Working through a minibinder for a CENP-V/GFA domain-containing protein

The surface covered by this binder is made mostly of beta strands and the loops around them, with aromatic and aliphatic side chains lying among polar and charged ones. It belongs to a CENP-V/GFA domain-containing protein from Pseudomonadota, and the sequence shown may be just one domain. The binder is a helical miniprotein of 94 residues.

Target sequence: MQYKGSCHCGKLTFIAQGELTEALSCNCSICQKKGSLLWFLPQSEVEITVEDDTQATYQFNKHVIEHHFCKVCGIHPYAMGVDPQGNTICAINVRCIDDLELESIKINHFDGRSV

Starting binder: LENYSLEELLKIMKKYMEENDDIEAVYFFFLYALQKMLQQLQQHHQQTQNRRQTRQQRQRQQQSRRRQEKLQKQLQQQFQKIFKEAVRRRRRRR

In silico complex, binder last:
Amino acid sequence: MQYKGSCHCGKLTFIAQGELTEALSCNCSICQKKGSLLWFLPQSEVEITVEDDTQATYQFNKHVIEHHFCKVCGIHPYAMGVDPQGNTICAINVRCIDDLELESIKINHFDGRSV
Amino acid sequence: LENYSLEELLKIMKKYMEENDDIEAVYFFFLYALQKMLQQLQQHHQQTQNRRQTRQQRQRQQQSRRRQEKLQKQLQQQFQKIFKEAVRRRRRRR
């Protein structure tokens, strides 16, 4: 399945390939504030388009995870991490997927409060 | 990305945490791996449901769902133990 989404102003867009039946709700320090619902894929299954150099990146801790957001509208549509082999993993915020009925997917809650 | 047993995933996470002092990066990977494991269990369950089922097959499906729920809880508990220990070690260094 192909899922398209964006930030609110449309300058950050993504196209993700995969099966979206479940998303993760995490209460770690940054996810609690962002309100993101996460769907993880390899970066090879995600195409990202950035208009007008509007993508900014927030990092904390050892600056490995890249939390990308739109400088214009402030929305965080995706974040990037790395597996032990060095491959990039994308976390999609499913709230940014176009026309997605959130009630149609299962939300698994995972306690990451120590992060 | 490879299929992992619970024991293999926990070993990988401990090694990754020892080699990488970024708890967020390990957590991010763990969530990805957890999602893949849950997806594989769900695909197996759907294949079983697509066939006409005997009474014995229905009982096996119910037990598979209980095992999936137990696995998810076990992973969360083990992850919380690993994370709490790593956070305590970082606080002692400071």
């Amino acid at each position: 399945m192909q899922y398209k989404g964006s930030c609110h102003c449309g300058k950050l867009t993504f196209i993700a390939q995969g099966e979206l039946t479940e998303a993760l709700s995490c209460n770690c320090s940054i996810c609690q504030k962002k309100g993101s619902l996460l769907w993880f894929l390899p970066q090879s299954e995600v195409e990202i388009t950035v208009e007008d150099d509007t993508q900014a990146t927030y990092q904390f801790n050892k600056h490995v995870i890249e939390h990308h957001f739109c400088k214009v509208c402030g929305i965080h549509p995706y974040a990037m991490g790395v597996d032990p082999q060095g491959n990039t993993i994308c976390a999609i915020n499913v709230r940014c997927i176009d026309d997605l009925e959130l009630e149609s997917i299962k939300i698994n809650h995972f306690d990451g409060r120590s992060v | 990305l490879e299929n992992y047993s619970l024991e293999e995933l926990l070993k990988i996470m401990k090694k990754y945490m020892e080699e990488n002092d970024d708890i967020e990066a390990v957590y991010f990977f763990f969530l990805y791996a957890l999602q893949k494991m849950l997806q594989q269990l769900q695909q197996h369950h759907q294949q079983t449901q697509n066939r006409r089922q005997t009474r014995q097959q229905r009982q096996r499906q119910q037990q598979s769902r209980r095992r999936q729920e137990k696995l998810q809880k076990q992973l969360q508990q083990q992850f919380q133990k690993i994370f709490k220990e790593a956070v305590r070690r970082r606080r002692r260094r400071r």

All structures and effects on binding described here are computed, and none is measured in a laboratory. Each round changes the running best, initially the starting binder, and changes carry forward only where stated. Residues belong to the binder unless marked as the target's.

Round 1. Q49, in helix 2, has no consistent contact with the target. What does Q49→M do?

Result: Predicted binding is essentially unchanged. Methionine finds no lasting partner either, which probably explains the indifference, although a salt bridge appears elsewhere between K84 and target D111.

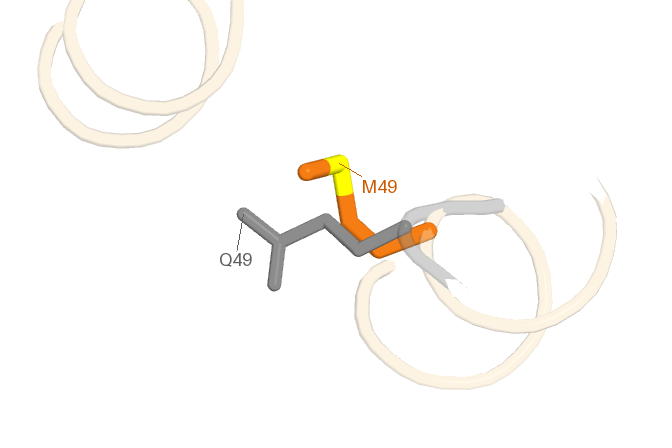
Q49→M, with the old side chain gray and the new one orange; target residues, blue in other close-ups, are too distant to appear. The close-ups each come from a single predicted structure, whose polar contacts are dashed; the discussion ignores those that don't recur across predictions.

Round 2. In helix 2, Y32 rests against target F40 and I89, while Q35 touches target W39 and F40 and hydrogen-bonds to the latter's backbone. How does Y32→H + Q35→T fare?

Result: The pair is predicted to impair binding. H32 keeps the same neighbours, but T35 loses the hydrogen bond and only grazes the target. Threonine may be too short, though neither change is tested alone.

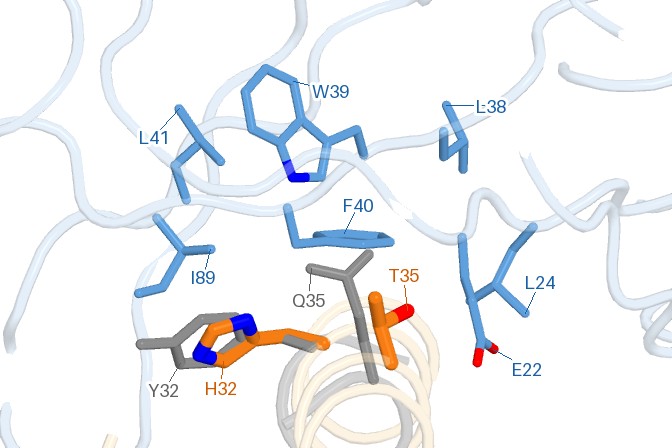
Y32→H + Q35→T beside target E22, L24, W39, F40 and I89.

Round 3. Y27, in helix 2, lies against target C26, C28, F110, G112 and V115. What follows from Y27→H?

Result: The change is predicted to be tolerated, without gain. The smaller ring still meets target C26, C28 and V115, which apparently suffices here.

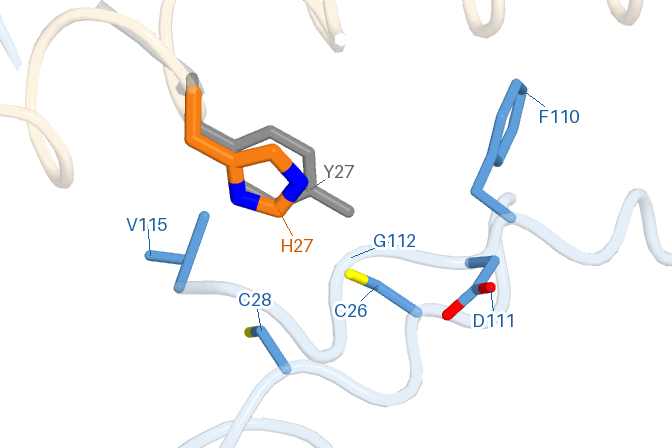
Y27→H among target C26, C28, F110, G112 and V115.

Round 4. Q80, in helix 3, touches target D111 and hydrogen-bonds to it. What is the effect of Q80→K?

Result: The calculation shows no real preference. Lysine forms a salt bridge with target D111, perhaps merely trading one polar interaction for another of similar worth.

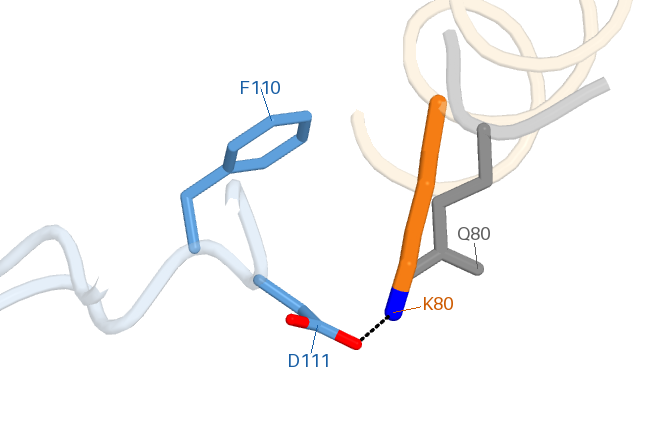
Q80→K near target F110 and D111, with the old binder superimposed on the new pose.

Round 5. Y27 and Y32 sit as described. F29, in helix 2, touches target D83 and P84, and Q76, in helix 3, touches target F110. What comes of Y27→A + F29→Y + Y32→R + Q76→L?

Result: Together they are computed to be about neutral. Y29 and R32 keep their predecessors' partners, while A27 and L76 make only glancing contact. New interactions may compensate: Q35 reaches target L24, F83 meets target F110, and K84 pairs with target D111.

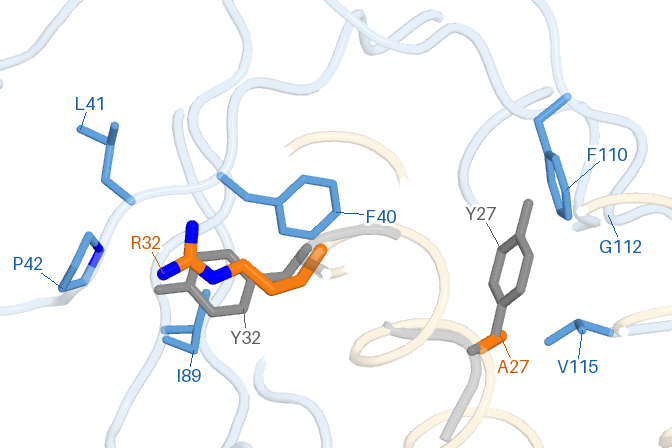
Y27→A and Y32→R with target F40, I89, F110, G112 and V115.

Round 6. Y16, in helix 1, touches target P84 and hydrogen-bonds to the backbone of target V82. L31, in helix 2, nestles among target L24, F40 and F110. How does Y16→L + L31→H compare?

Result: This variant is a poorer predicted binder. L16 retains the proline contact but lacks a hydroxyl for the hydrogen bond, and H31 puts a polar ring among the same hydrophobic neighbours. Either could be responsible.

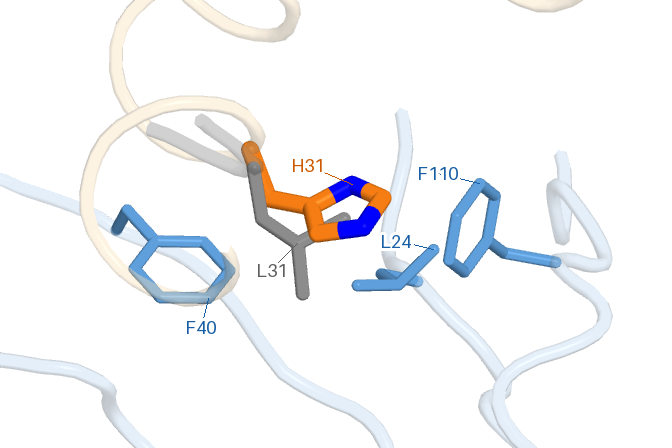
L31→H among target L24, F40 and F110.

Round 7. In helix 2, I23 skims target N61 and V115, and F28 is surrounded by target F40, I65, A79, M80, G81, I89 and A91. Q76 and Q80 meet target F110 and D111, respectively. What happens with I23→H + F28→I + Q76→M + Q80→Y?

Result: The combination is predicted to be severely damaging, and the binder can no longer be placed reliably. Removing the F28 ring from its hydrophobic pocket is a plausible cause, but the other changes cannot be excluded.

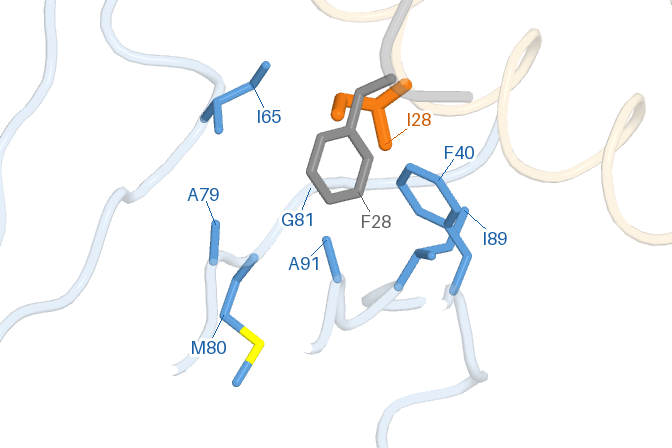
F28→I with target F40, I65, A79, M80, G81, I89 and A91.

Round 8. E24, in helix 2, touches target F60 and I65 and hydrogen-bonds to target H67. Q35 still lies against target W39 and F40. What does E24→W + Q35→Y do?

Result: The pair is predicted to improve binding, and this design becomes the running best. W24 spreads across target C28, I30, F60, N61 and V115. Y35 touches target E22, L24, W39 and F40, and both it and Q39 hydrogen-bond to target E22. The larger rings probably bury more nonpolar surface, though this round cannot divide the credit.

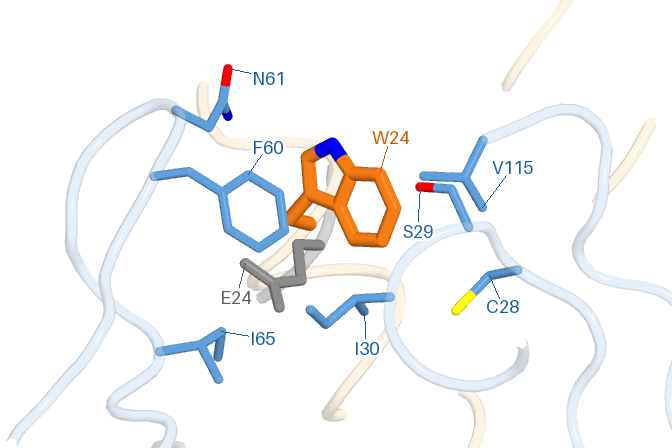
E24→W near target C28, I30, F60, N61, I65 and V115.

Round 9. Y35 holds those contacts, while Q80 now touches target F110 and D111 and hydrogen-bonds to the latter's backbone. Where does Y35→I + Q80→Y lead?

Result: It is strongly disfavored by the calculation, leaving no trustworthy arrangement to inspect. Isoleucine cannot supply a side-chain hydrogen bond, and tyrosine may be too bulky at position 80. Q80→Y also features in round 7, making it suspect without isolating it.

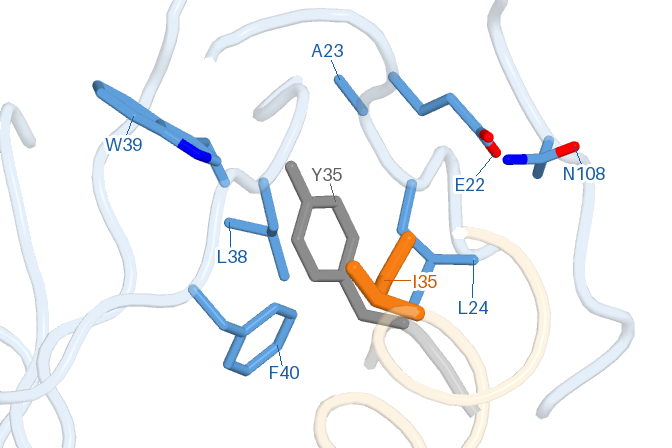
Y35→I beside target E22, L24, L38, W39 and F40.

Round 10. Y27 still spans target C26, C28, F110, G112 and V115. How does Y27→I fare?

Result: This single change is computed to be highly unfavorable, and the binder's placement becomes uncertain. No contacts are available to explain why, given that histidine and, in combination, alanine are tolerated earlier. Isoleucine's beta branching may fit badly, or the position may be more demanding with W24 nearby.

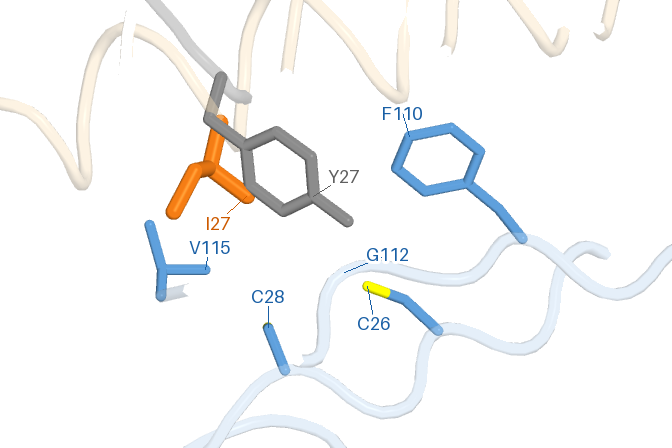
Y27→I among target C26, C28, F110, G112 and V115.

Round 11. V87, in helix 3, touches S114 in the target's terminal loop. What follows from V87→M?

Result: Methionine is predicted to be advantageous and joins the running best. It touches the same serine, while L34 gains contact with target L24. A longer, flexible, helix-friendly side chain may settle more easily, but the contacts offer little explanation.

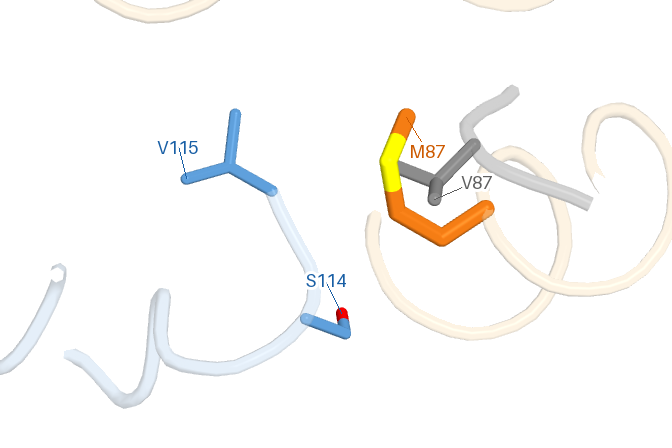
V87→M beside target S114 and V115.

Round 12. F29 touches target D83 and P84, and Y35 keeps its bond to target E22. In helix 3, E69 has no regular partner, while Q76 touches target N108 and hydrogen-bonds to the backbone of target H109. What comes of F29→Y + Y35→Q + E69→D + Q76→L?

Result: The set is favored by the calculation, and all four changes enter the running best. Y29 adds target I89, and the restored Q35 hydrogen-bonds to the backbone of target L38 and F40. D69 brushes target K106, and L76 stays against target N108. An amide suits exposed strand backbone, but no individual change can be credited. Since Y35 proves dispensable here, W24 looks the likelier contributor in round 8.

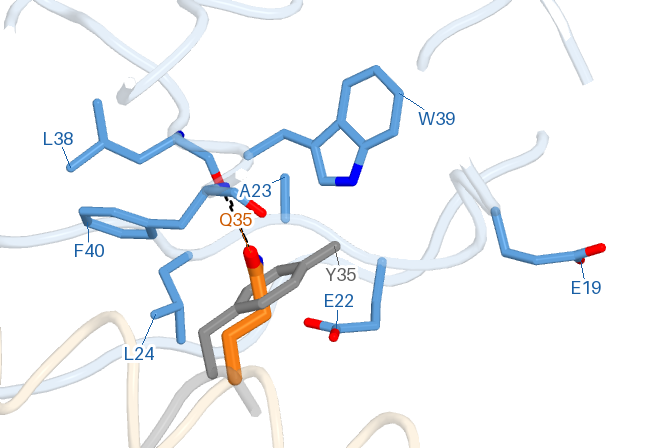
Y35→Q near target E22, L24, L38, W39 and F40.

Round 13. Y27 keeps its earlier partners, and L31 sits among target L24, C26, F40 and F110. L38, in helix 2, lightly contacts target E22, L24 and N108, and K84, in helix 3, forms a salt bridge with target D111. What does Y27→R + L31→I + L38→I + K84→S do?

Result: The variant is a much poorer predicted binder. R27 retains target C28 and bonds to the backbone of target G112, but loses the ring's other partners. S84 exchanges the salt bridge for a hydrogen bond to target S114. I31 keeps its neighbours and I38 stays marginal. Lost packing and charge pairing may both contribute, and unchanged neighbours need not mean an equally good fit.

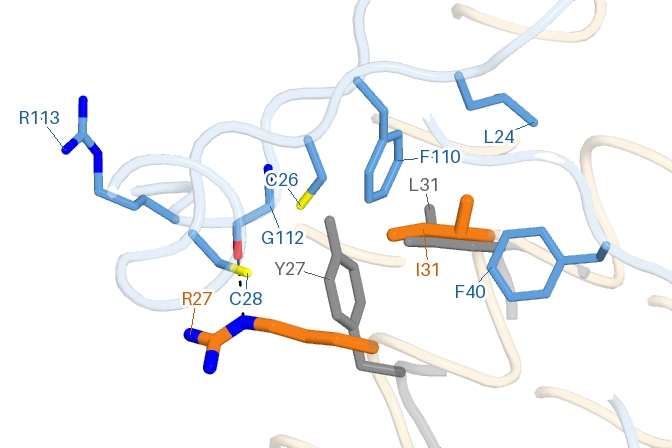
L31→I and Y27→R with target L24, C26, C28, F40, F110 and G112.

Round 14. W24 covers the patch around target I30 and F60, Y29 touches target D83, P84 and I89, and Q80 meets target F110 and D111. Q40, in helix 2, makes no sustained contact. How does W24→E + Y29→F + Q40→R + Q80→E compare?

Result: These changes are predicted to impair binding greatly. E24 returns to target F60, I65 and H67, F29 loses target I89, and R40 remains unengaged. E80 keeps the backbone hydrogen bond but brings negative charge near target D111. Both repulsion and loss of the indole are plausible costs.

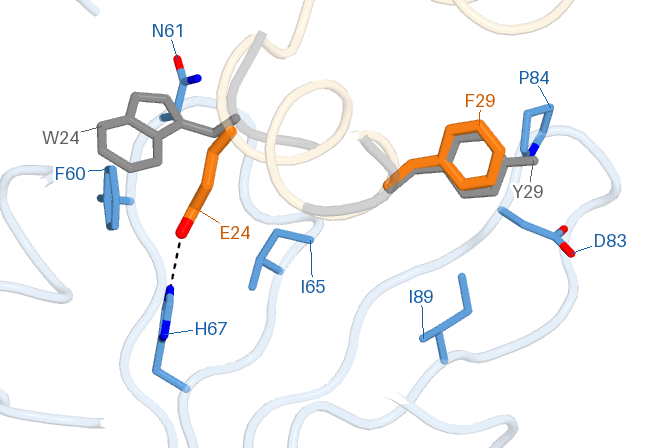
W24→E and Y29→F with target F60, I65, H67, D83, P84 and I89.

Round 15. W24 touches target C28, I30, F60, N61 and V115. What is the effect of W24→D alone?

Result: Aspartate is computed to be very unfavorable. Like glutamate, it touches target F60 and I65 and hydrogen-bonds to target H67, while I23 and Y27 lose hold of target V115. A new salt bridge from D21 to target K62 does not rescue it. This site appears to prefer a broad ring to a small acid.

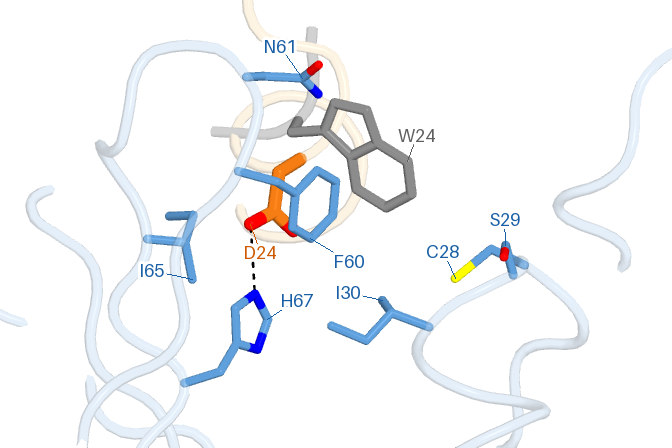
W24→D near target C28, I30, F60, N61, I65 and H67.

Round 16. L31 lies between target L24, C26, F40 and F110. What happens with L31→I alone?

Result: The change is predicted to be highly damaging. I31 keeps both phenylalanines but loses target L24 and C26, and L34 also parts from target L24. Isoleucine has leucine's size but branches nearer the backbone, so shape is the likely issue. This change may account for much of round 13 as well.

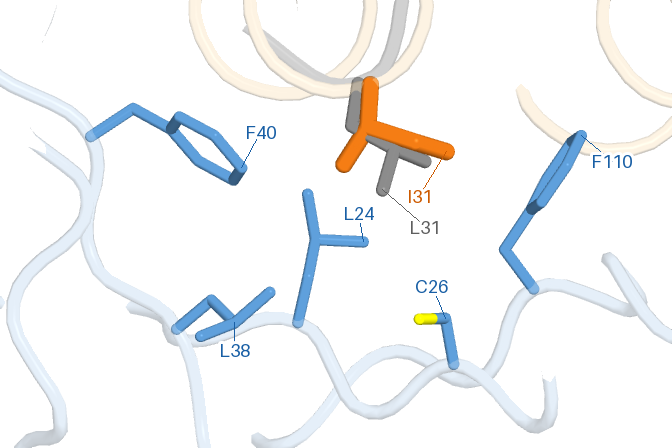
L31→I among target L24, C26, L38, F40 and F110.

The best design overall comes from round 12 and is a far better predicted binder than the start, with a confidently modelled interface. Its net changes are E24→W + F29→Y + E69→D + Q76→L + V87→M.

Final binder: LENYSLEELLKIMKKYMEENDDIWAVYFYFLYALQKMLQQLQQHHQQTQNRRQTRQQRQRQQQSRRRQDKLQKQLLQQFQKIFKEAMRRRRRRR

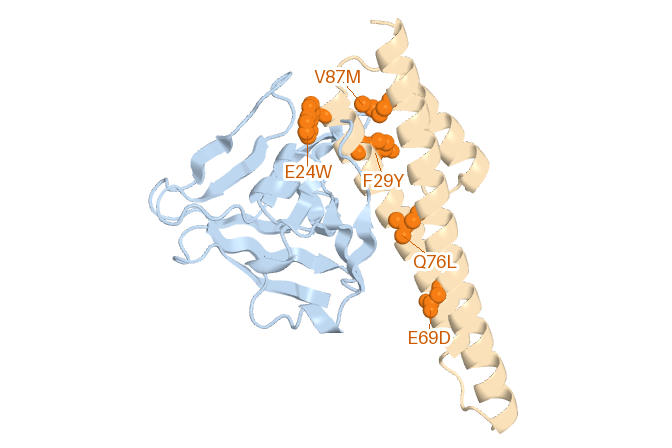
The final complex, with the target pale blue, the binder pale orange and side chains that differ from the start as orange spheres.

The predictions favor a binder whose helix 2 carries the interface with well-fitted hydrophobic side chains. The clearest preferences are tryptophan at 24, over target I30 and F60, and leucine at 31, among target L24, F40 and F110. Tyrosine is the safest choice at 27. Evidence from combined changes also supports phenylalanine in the pocket at 28, tyrosine at 29, and a side chain at 35 long enough to hydrogen-bond to strand backbone, such as glutamine. On helix 3, the favored design holds the target's terminal segment with Q80 and K84 at target D111, and F83 and M87 against target V115.

The calculations argue against acids at 24 and isoleucine at 27 or 31. Less certainly, they disfavor isoleucine at 28, histidine at 31, beta-branched residues at 35, and tyrosine or glutamate at 80.